# Mutating an antibody against a putative transcriptional regulator

The binder covers a compact patch of helix and loop on its target, a putative transcriptional regulator from Enterobacterales. The patch is mostly polar, with lysines, glutamates and serines among a few hydrophobic side chains.

Target sequence: MDLSEKIKAIRTAEELSQSKFCEIMEMSISTLKKYEGGHAEPGGAVLVKITQHPRFEKYALWLMTGKTSEAAGQISPALSPDGQNEISNRQNGQKAG

Starting antibody Fv: VH: QITLKESGPTLVKPTQTLTLTCTVSGFDLREDAIHWIRQPPGKALEWLGVIFPSGSAKYNAAFMSRLTITKDNSKNQVVLTMNNMDPVDTATYYCARGPEDSQDLGYWGQGTLVTVSS VL: DIQMTQSPSSLSASVGDRVTITCKASQDISDNLAWYQQKPGKAPKLLIYDASNRATGVPDRFSGSGYGTDFTFTISSLQPEDIATYFCQQFDDFPYTFGQGTKLEIK

Folding the sequences together gives this model.
């Protein structure tokens, strides 16, 4: 996966529309559509925004390297919907309810 | 019930600073962006800018030298400040909420007419 | 800035007629276009988003189509309460820009 495909995977896993993702990332929708359509590559400023954002920082390692680390709470989008990392996280740190 | 309401002066003299407040209810400014749009009488709408959930703002370049948008999340208020008003700035000013569920500007305030006397 | 050119500027039609309004963008905006209805003294009301999707509560006689630069808004059977000004808005890039509007009247 290139960076653009990974950004789309992160957005989709978070169940965000392109419009809402752009609102969170403070970018134009044409910019996001160019990335997700493979017409432009994300620049460093965009990558910093994603990796530093509290909602998306759990994907930072995967976005930049393709690797994950359950011990560090670093996941890929394909693991989030499956729930495997969520089960591990609950075993380690729980949540109520 | 989601609502937005603009308030502030309805008459401003040329060169003065306009301050308008958008008071919101039924949603959280920490999660949704607020846009400011104006409509001169009989003319097309003009987008002025947006304030994002983070508190950062982006402005239309035509206005950015004299326009500031800020907010207070705890008071549910977004504030538009526009310096150096001119009679051409006479317009109805609206605040509107950003997208929800793939809808664009689906929630608008009633608008407030600001007249700049010559 | 992306220019939105709307036509016609005014339109007169009878109840029951099909009404068509067009909007042309100065550059490719994909499907990032909305249509609004505005009645005198009122705020705009969103009818269509993403070029073709009806907003919640909007009657199915209102529809939109298009992609890229050329967009069409249609009222399939005009009703008396549809008297208003209609306009498009692109949300592809900042600044957001609006068409000049089409004033719709009933004959």
């Amino acid at each position: 996966m290139d960076l653009s495909e990974k950004i789309k995977a992160i957005r989709t896993a978070e169940e965000l529309s392109q419009s809402k993702f752009c609102e969170i990332m403070e970018m134009s929708i044409s910019t996001l559509k160019k990335y997700e359509g493979g017409h432009a590559e994300p620049g460093g400023a965009v990558l910093v925004k994603i990796t530093q954002h509290p909602r998306f920082e759990k994907y930072a390692l995967w976005l930049m390297t393709g690797k994950t680390s359950e011990a560090a709470g670093q996941i890929s989008p394909a693991l989030s919907p499956d729930g495997q990392n969520e089960i591990s996280n609950r075993q380690n740190g729980q949540k109520a309810g | 019930q989601i609502t937005l309401k603009e308030s502030g002066p309805t008459l401003v003299k040329p060169t003065q600073t306009l301050t308008l407040t958008c008071t919101v209810s039924g949603f959280d400014l920490r999660e949704d962006a607020i846009h400011w749009i104006r409509q001169p009488p009989g003319k097309a709408l003009e987008w002025l800018g947006v304030i994002f959930p983070s508190g950062s703002a982006k402005y239309n370049a035509a206005f950015m030298s004299r326009l500031t948008i800020t907010k207070d999340n705890s008071k549910n208020q977004v504030v538009l400040t526009m310096n150096n008003m001119d009679p051409v700035d006479t317009a109805t000013y609206y605040c509107a909420r950003g997208p929800e569920d793939s809808q664009d500007l689906g929630y608008w305030g009633q608008g407030t007419l600001v007249t700049v006397s010559s | 800035d992306i220019q939105m050119t709307q036509s016609p500027s005014s339109l007169s039609a009878s109840v029951g007629d099909r009404v068509t309004i067009t909007c042309k963008a100065s550059q490719d905006i994909s499907d990032n276009l909305a249509w609004y209805q505005q009645k005198p003294g009122k705020a705009p009301k969103l009818l269509i988003y993403d070029a073709s999707n009806r907003a919640t509560g909007v009657p199915d006689r209102f529809s939109g189509s298009g992609y890229g630069t050329d967009f069409t808004f249609t009222i399939s059977s005009l009703q008396p309460e549809d008297i208003a000004t209609y306009f498009c808005q692109q949300f592809d890039d900042f600044p957001y820009t609006f068409g000049q509007g089409t004033k719709l009247e009933i004959k």

Numbering is sequential along each chain. At the start, the heavy chain meets target Ser19, Lys20, Glu23 and Glu26, while the light chain meets target Ser28, Ile29, Ser30 and Lys33. Every structure and binding outcome here is a computed prediction, not a measurement. Each candidate is built on the running best, initially the starting design, and compared with it.

## Heavy-chain D32N/F52M

Heavy-chain Asp32 forms a salt bridge with target Lys20 but sits near the like-charged Glu23. Heavy-chain Phe52 rests against target Glu23 and Glu26. What would you expect from D32N/F52M?

Expect weaker binding, so the starting design stays. The candidate has no reliably modeled position on the target, so contacts cannot explain the loss.

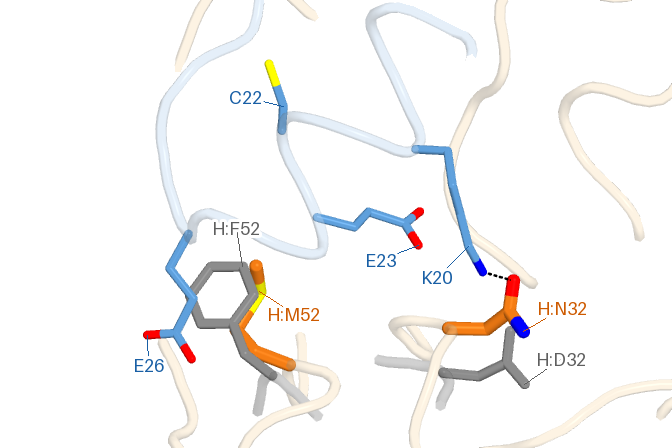
Heavy-chain D32N/F52M is shown with target Lys20, Cys22, Glu23 and Glu26, with old side chains gray, new ones orange and target residues blue. The close-ups each come from a single predicted structure, whose polar contacts are dashed; only those that persist from model to model count as bonds in the text.

## Heavy-chain P53K/G98P

Heavy-chain Pro53 lies against target Glu23, which heavy-chain Gly98 only grazes. What's the verdict on P53K/G98P?

Unfavorable: predicted binding is weaker, and the pair is dropped. The bound arrangement is uncertain. Removing one proline and adding another may reshape two binding loops.

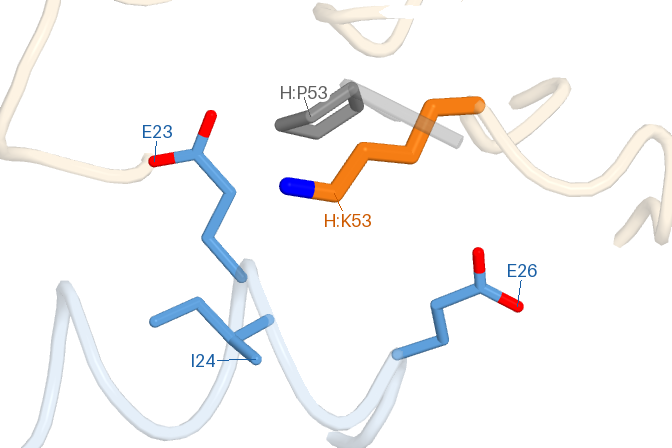
Heavy-chain P53K is shown with target Glu23, Ile24 and Glu26.

## Heavy-chain S56N/P99A

Heavy-chain Ser56, in CDR-H2, hardly reaches target Glu26, while heavy-chain Pro99, in CDR-H3, rests on target Ser19. Does the binder attach better after S56N/P99A?

Yes, it is predicted to, and this becomes the running best. The longer Asn56 packs against target Glu26 and hydrogen-bonds to it. Ala99 makes no lasting contact, but heavy-chain Ser102 and Gln103 gain hydrogen bonds to target Ser19, perhaps because the loop settles differently without proline. These gains seem to outweigh lost packing between light-chain Asn32 and target Lys33.

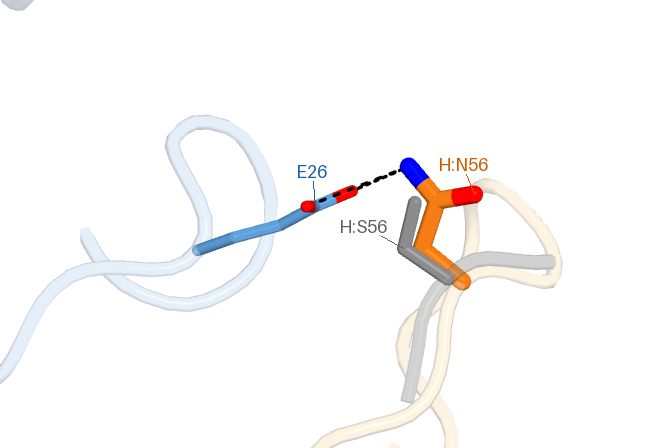
Heavy-chain S56N is shown with target Glu26.

## Heavy-chain F52W and light-chain D92S

Heavy-chain Phe52 covers target Glu23 and Glu26, and light-chain Asp92 makes backbone hydrogen bonds with target Ser30. Does F52W with D92S reduce binding?

No, predicted binding increases, and both mutations carry forward. The new residues keep the same contacts, leaving the gain unexplained. Tryptophan's broader ring may cover the glutamates' carbon chains better, but its effect cannot be separated from serine's.

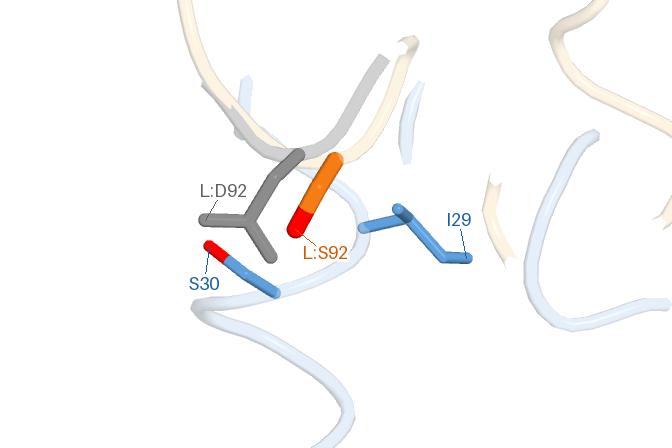
Light-chain D92S is shown with target Ile29 and Ser30.

## Heavy-chain D32H/S54H

Heavy-chain Asp32 pairs with target Lys20, and heavy-chain Ser54 hydrogen-bonds to target Glu26. Is D32H/S54H better, worse or the same as the running best?

Far worse, by prediction, and it is set aside. No dependable bound structure emerges. The histidine rings may fit poorly where smaller polar groups sit, though either could be responsible.

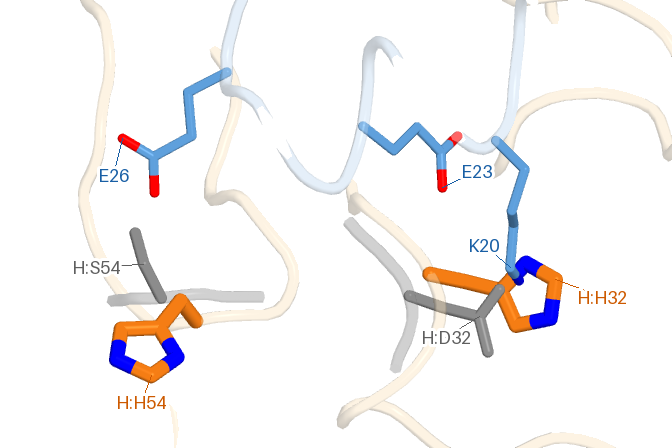
Heavy-chain D32H/S54H is shown with target Lys20, Glu23 and Glu26.

## Heavy-chain W52H and light-chain F94T

Heavy-chain Trp52 lies across target Glu23 and Glu26, and light-chain Phe94 rests on target Ser28. What would you expect from W52H with F94T?

Expect much weaker binding, so neither is kept. The new contacts cannot be assigned with confidence. Shrinking two large aromatic side chains plausibly removes packing from both chains at once.

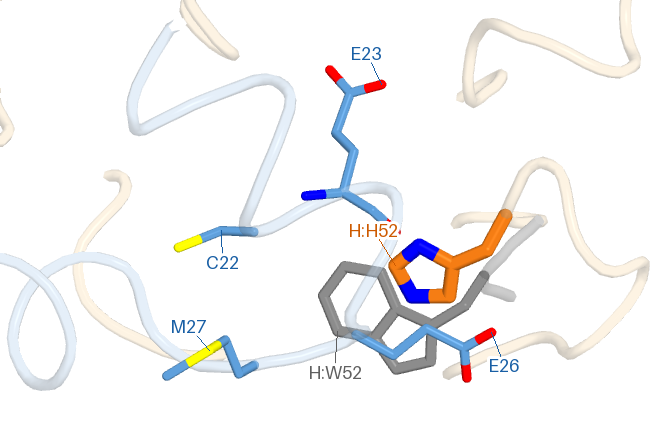
Heavy-chain W52H is shown with target Cys22, Glu23, Glu26 and Met27.

## Heavy-chain R30T/D32Y/G98N and light-chain N32D

Heavy-chain Arg30 and Gly98 have no persistent target contact, while heavy-chain Asp32 lies by target Lys20 and Glu23. Light-chain Asn32 touches target Ile29 and Lys33, hydrogen-bonding to the latter. What's the verdict on these four mutations?

Favorable: predicted binding is stronger, and all four enter the running best. Heavy-chain Asn98 hydrogen-bonds to target Glu23, and light-chain Asp32 forms a salt bridge with target Lys33. Heavy-chain Tyr32 gives up both a salt bridge and a repulsion, and Thr30 stays out of contact.

Elsewhere, heavy-chain Asp101 bonds to target Ser17 and light-chain Ser30 to target Lys33, while heavy-chain Ala33 and Pro53 lose packing against target Glu23. Better polar pairing may explain the gain, but no single mutation can claim it.

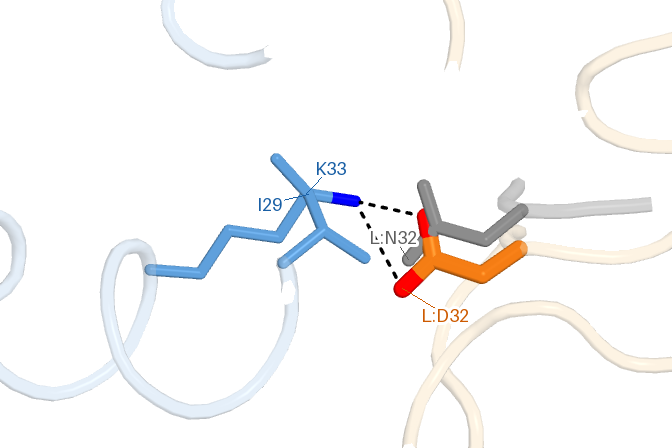
Light-chain N32D is shown with target Ile29 and Lys33.

## Heavy-chain Y32D/I34V

Heavy-chain Tyr32 only brushes target Lys20 and Glu23, and heavy-chain Ile34 has no regular target partner. Does the binder attach better after Y32D/I34V?

No, predicted binding is about as before, and the running best stands. Asp32 regains the salt bridge to target Lys20 along with the repulsion from Glu23, and the two may cancel. Val34 adds no contact.

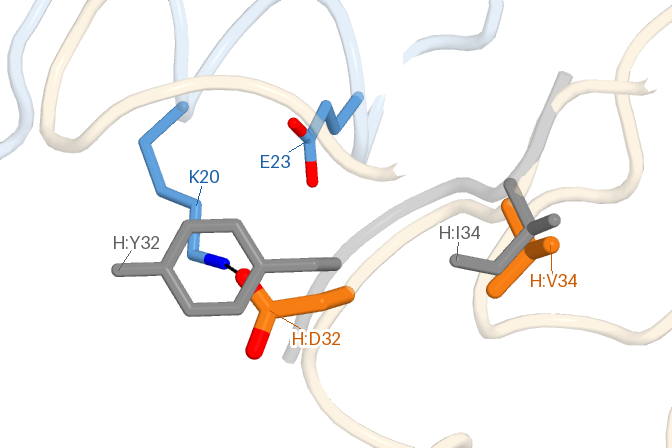
Heavy-chain Y32D/I34V is shown with target Lys20 and Glu23.

## Heavy-chain P53L/D104A

Heavy-chain Pro53 now only skims target Glu23, and heavy-chain Asp104 makes no lasting contact. Does P53L/D104A reduce binding?

No, it increases predicted binding and becomes the running best. Leu53 packs against target Glu23, while Ala104 stays out of contact. Heavy-chain Asp101 loses its bond to target Ser17, and light-chain Asp93 its packing against target Ser28. Leucine's reach may supply the gain, though removing a charge from CDR-H3 could also help.

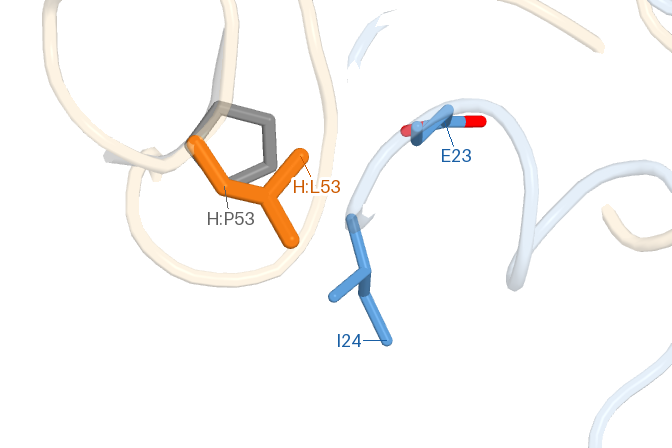
Heavy-chain P53L is shown with target Glu23 and Ile24.

## Heavy-chain Y32R and light-chain S92K

Heavy-chain Tyr32 lightly touches target Lys20 and Glu23, and light-chain Ser92 bonds backbone to backbone with target Ser30. Is Y32R with S92K better, worse or the same?

Far worse in the prediction, so both are discarded. Arg32 forms a salt bridge with target Glu23 but brings positive charge near Lys20. Heavy-chain Asn98 and Gln103 lose their bonds to that glutamate, and Lys92 packs against target Ser30 without the backbone-to-backbone bond. One new salt bridge apparently cannot repay the disrupted network.

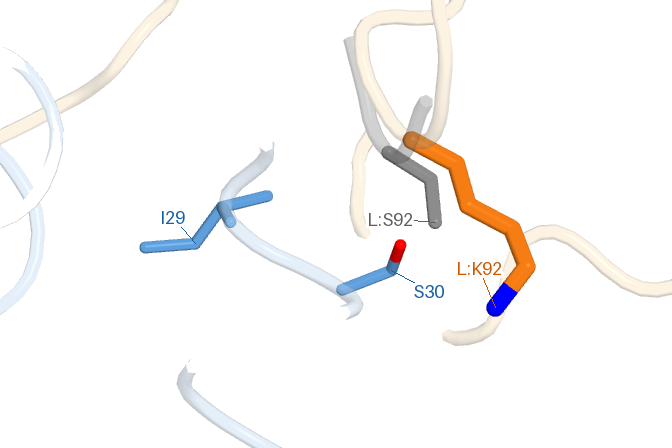
Light-chain S92K is shown with target Ile29 and Ser30.

## Heavy-chain N98D and light-chain S92D

Heavy-chain Asn98 hydrogen-bonds to target Glu23, and light-chain Ser92 to target Ser30. What would you expect from N98D with S92D?

Expect weaker binding, leaving the running best in place. Asp92 keeps its backbone bonds and adds packing. Asp98 replaces a hydrogen-bond donor with a negative charge beside target Glu23, which also loses its bond to heavy-chain Gln103. That repulsion is the likelier cause.

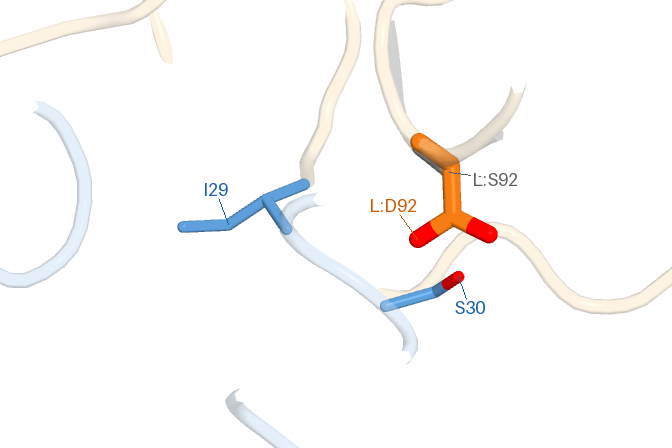
Light-chain S92D is shown with target Ile29 and Ser30.

## Heavy-chain N56H and light-chain S30N/D32Y/S92Y

Heavy-chain Asn56 bonds to target Glu26. Light-chain Ser30 and Asp32 both engage target Lys33, and light-chain Ser92 holds target Ser30. What's the verdict on this combination?

Unfavorable: predicted binding weakens, and nothing carries forward. His56 and Tyr92 preserve their predecessors' bonds, and light-chain Tyr32 packs against target Ile29 and Lys33. However, that lysine loses its hydrogen bond to light-chain position 30 and its salt bridges to light-chain positions 31 and 32, which probably outweighs the added packing.

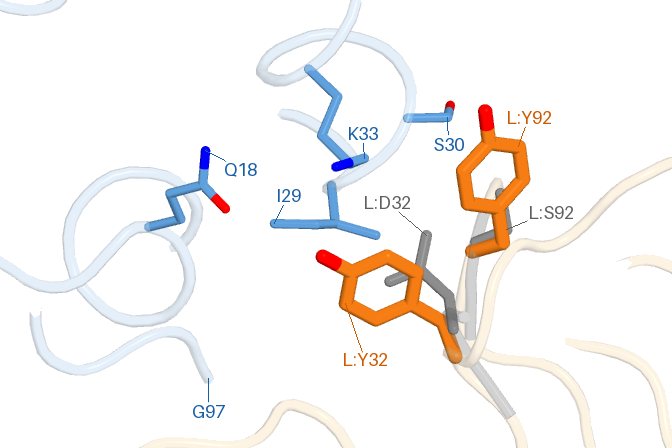
Light-chain D32Y/S92Y is shown with target Gln18, Ile29, Ser30, Lys33 and Gly97.

## Heavy-chain W52G/N56K/E100T and light-chain S92F

Heavy-chain Trp52 covers target Glu23 and Glu26, heavy-chain Asn56 bonds to the latter, and heavy-chain Glu100 has no stable contact. Light-chain Ser92 bonds to target Ser30. Does the binder attach better after these mutations?

No, it is predicted to attach far less well, and the candidate is dropped. Its placement is too uncertain to read contacts from. Losing the tryptophan ring is a plausible cause, though three other mutations accompany it.

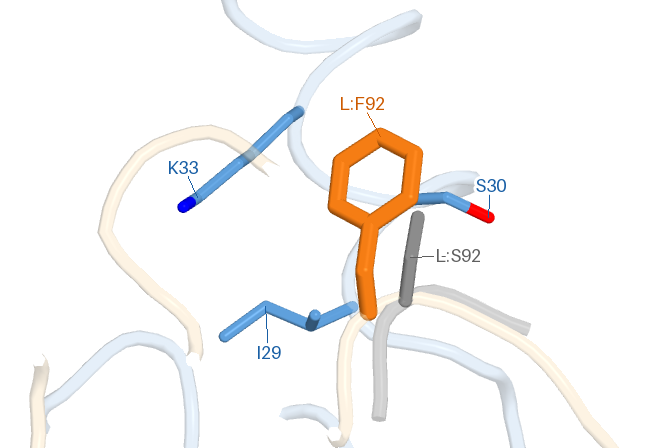
Light-chain S92F is shown with target Ile29, Ser30 and Lys33.

## Heavy-chain Q103M and light-chain S92D

Heavy-chain Gln103 hydrogen-bonds to target Ser19 and Glu23, and light-chain Ser92 to target Ser30. Does Q103M with S92D reduce binding?

No, predicted binding holds, and the running best is unchanged. Met103 lies against target Ser19, Cys22 and Ile29, while Asp92 keeps the backbone bonds. Heavy-chain Tyr32 and Asn98 also gain packing, so closer surface contact may compensate for glutamine's lost hydrogen bonds.

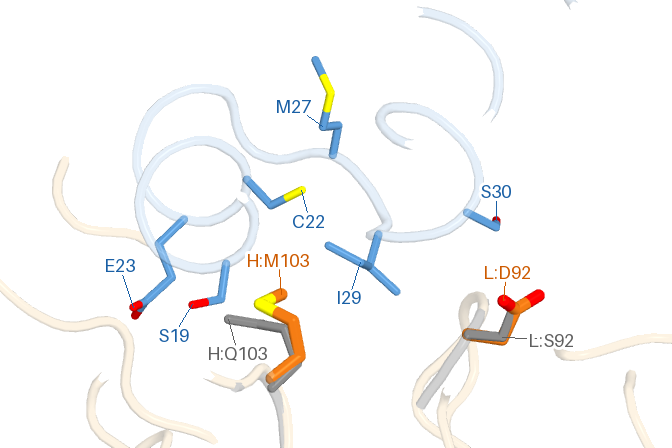
Heavy-chain Q103M and light-chain S92D are shown with target Ser19, Cys22, Glu23, Met27, Ile29 and Ser30.

## Heavy-chain W52Y and light-chain S92Q

Heavy-chain Trp52 spans target Glu23 and Glu26, and light-chain Ser92 pairs with target Ser30. Is W52Y with S92Q better, worse or the same?

Worse, as modeled, so neither is adopted. Tyr52 touches both glutamates, and Gln92 keeps the backbone bonds and adds packing. Contacts do not explain the decline, although it fits a preference for tryptophan's larger ring.

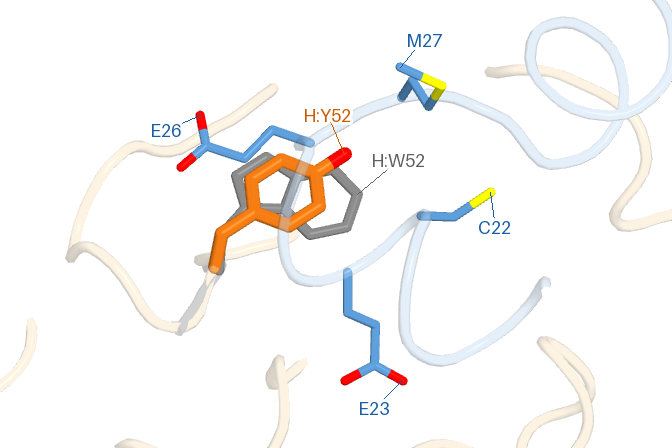
Heavy-chain W52Y is shown with target Cys22, Glu23, Glu26 and Met27.

## Heavy-chain Y32R/L53R and light-chain S92G/F94L

Heavy-chain Tyr32 grazes target Lys20 and Glu23, and heavy-chain Leu53 rests on that glutamate. Light-chain Ser92 and Phe94 meet target Ser30 and Ser28, respectively. What would you expect from these four mutations?

Expect much weaker binding, so all are discarded. Arg32 sits near target Lys20 with no compensating salt bridge, and Arg53 shifts to target Ile24. Gly92 keeps the backbone bonds, but Leu94 loses steady contact, and heavy-chain Trp52 and Asn56 each lose packing against a target glutamate. Repulsion and poorer packing probably both contribute.

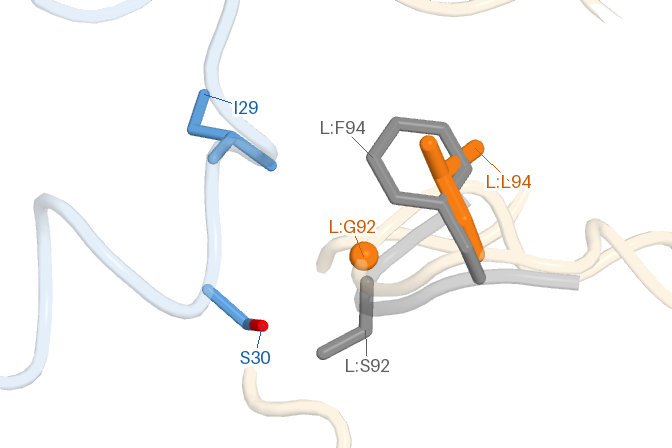
Light-chain S92G/F94L is shown with target Ile29 and Ser30, with the old binder overlaid on the new pose.

## Heavy-chain S102K and light-chain D32L

Heavy-chain Ser102 bonds through its backbone to target Ser19. Light-chain Asp32 touches target Ile29 and forms a salt bridge with Lys33. What's the verdict on S102K with D32L?

Indifferent: no real change is predicted, and the running best stays. Lys102 keeps the backbone bond, and Leu32 packs against target Ile29 and Ser30. That packing, with new contacts from heavy-chain Asp101 to target Ser17, may offset the loss of the salt bridge and some hydrogen bonds.

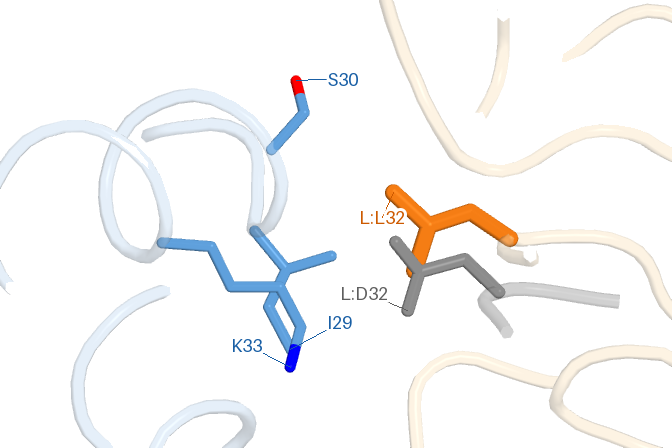
Light-chain D32L is shown with target Ile29, Ser30 and Lys33.

## The resulting design

The overall best combines heavy-chain R30T/D32Y/F52W/P53L/S56N/G98N/P99A/D104A with light-chain N32D/D92S. It has a confidently modeled interface and is predicted to bind far better than the start.

Final sequence: VH: QITLKESGPTLVKPTQTLTLTCTVSGFDLTEYAIHWIRQPPGKALEWLGVIWLSGNAKYNAAFMSRLTITKDNSKNQVVLTMNNMDPVDTATYYCARNAEDSQALGYWGQGTLVTVSS VL: DIQMTQSPSSLSASVGDRVTITCKASQDISDDLAWYQQKPGKAPKLLIYDASNRATGVPDRFSGSGYGTDFTFTISSLQPEDIATYFCQQFSDFPYTFGQGTKLEIK

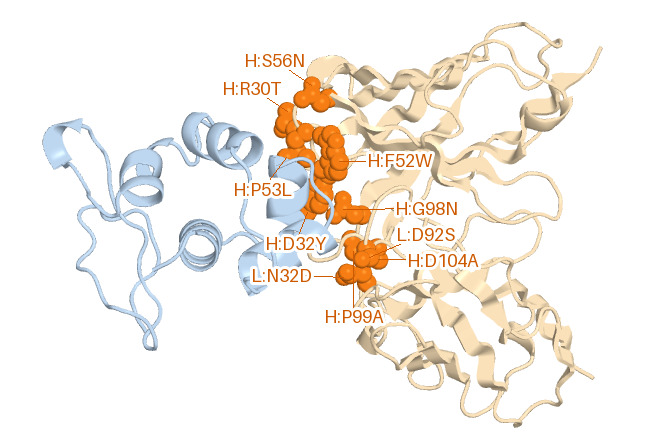
The final complex shows the target in pale blue, the binder in pale orange and side chains that differ from the start as orange spheres.

## What this target wants

Around target Glu23 and Glu26, the predictions favor broad packing from heavy-chain Trp52 and Leu53, with neutral hydrogen-bond donors at heavy-chain Ser54, Asn56 and Asn98. Target Ser19 is held by the backbone of heavy-chain position 102 and by Gln103, where methionine also appears acceptable.

On the light chain, they favor Asp93 and aromatic Phe94 against target Ser28, and a residue at position 92, such as serine, that preserves the backbone bonds to target Ser30. Polar and acidic side chains at light-chain positions 30 to 32 suit target Lys33, though leucine at 32 appears tolerated.

Because the mutations come in groups, these preferences are inferences. The predictions argue against shrinking heavy-chain Trp52 or light-chain Phe94, placing arginine at heavy-chain 32, a positive charge at heavy-chain 53 or an acid at heavy-chain 98, and leaving target Lys33 without an acidic partner.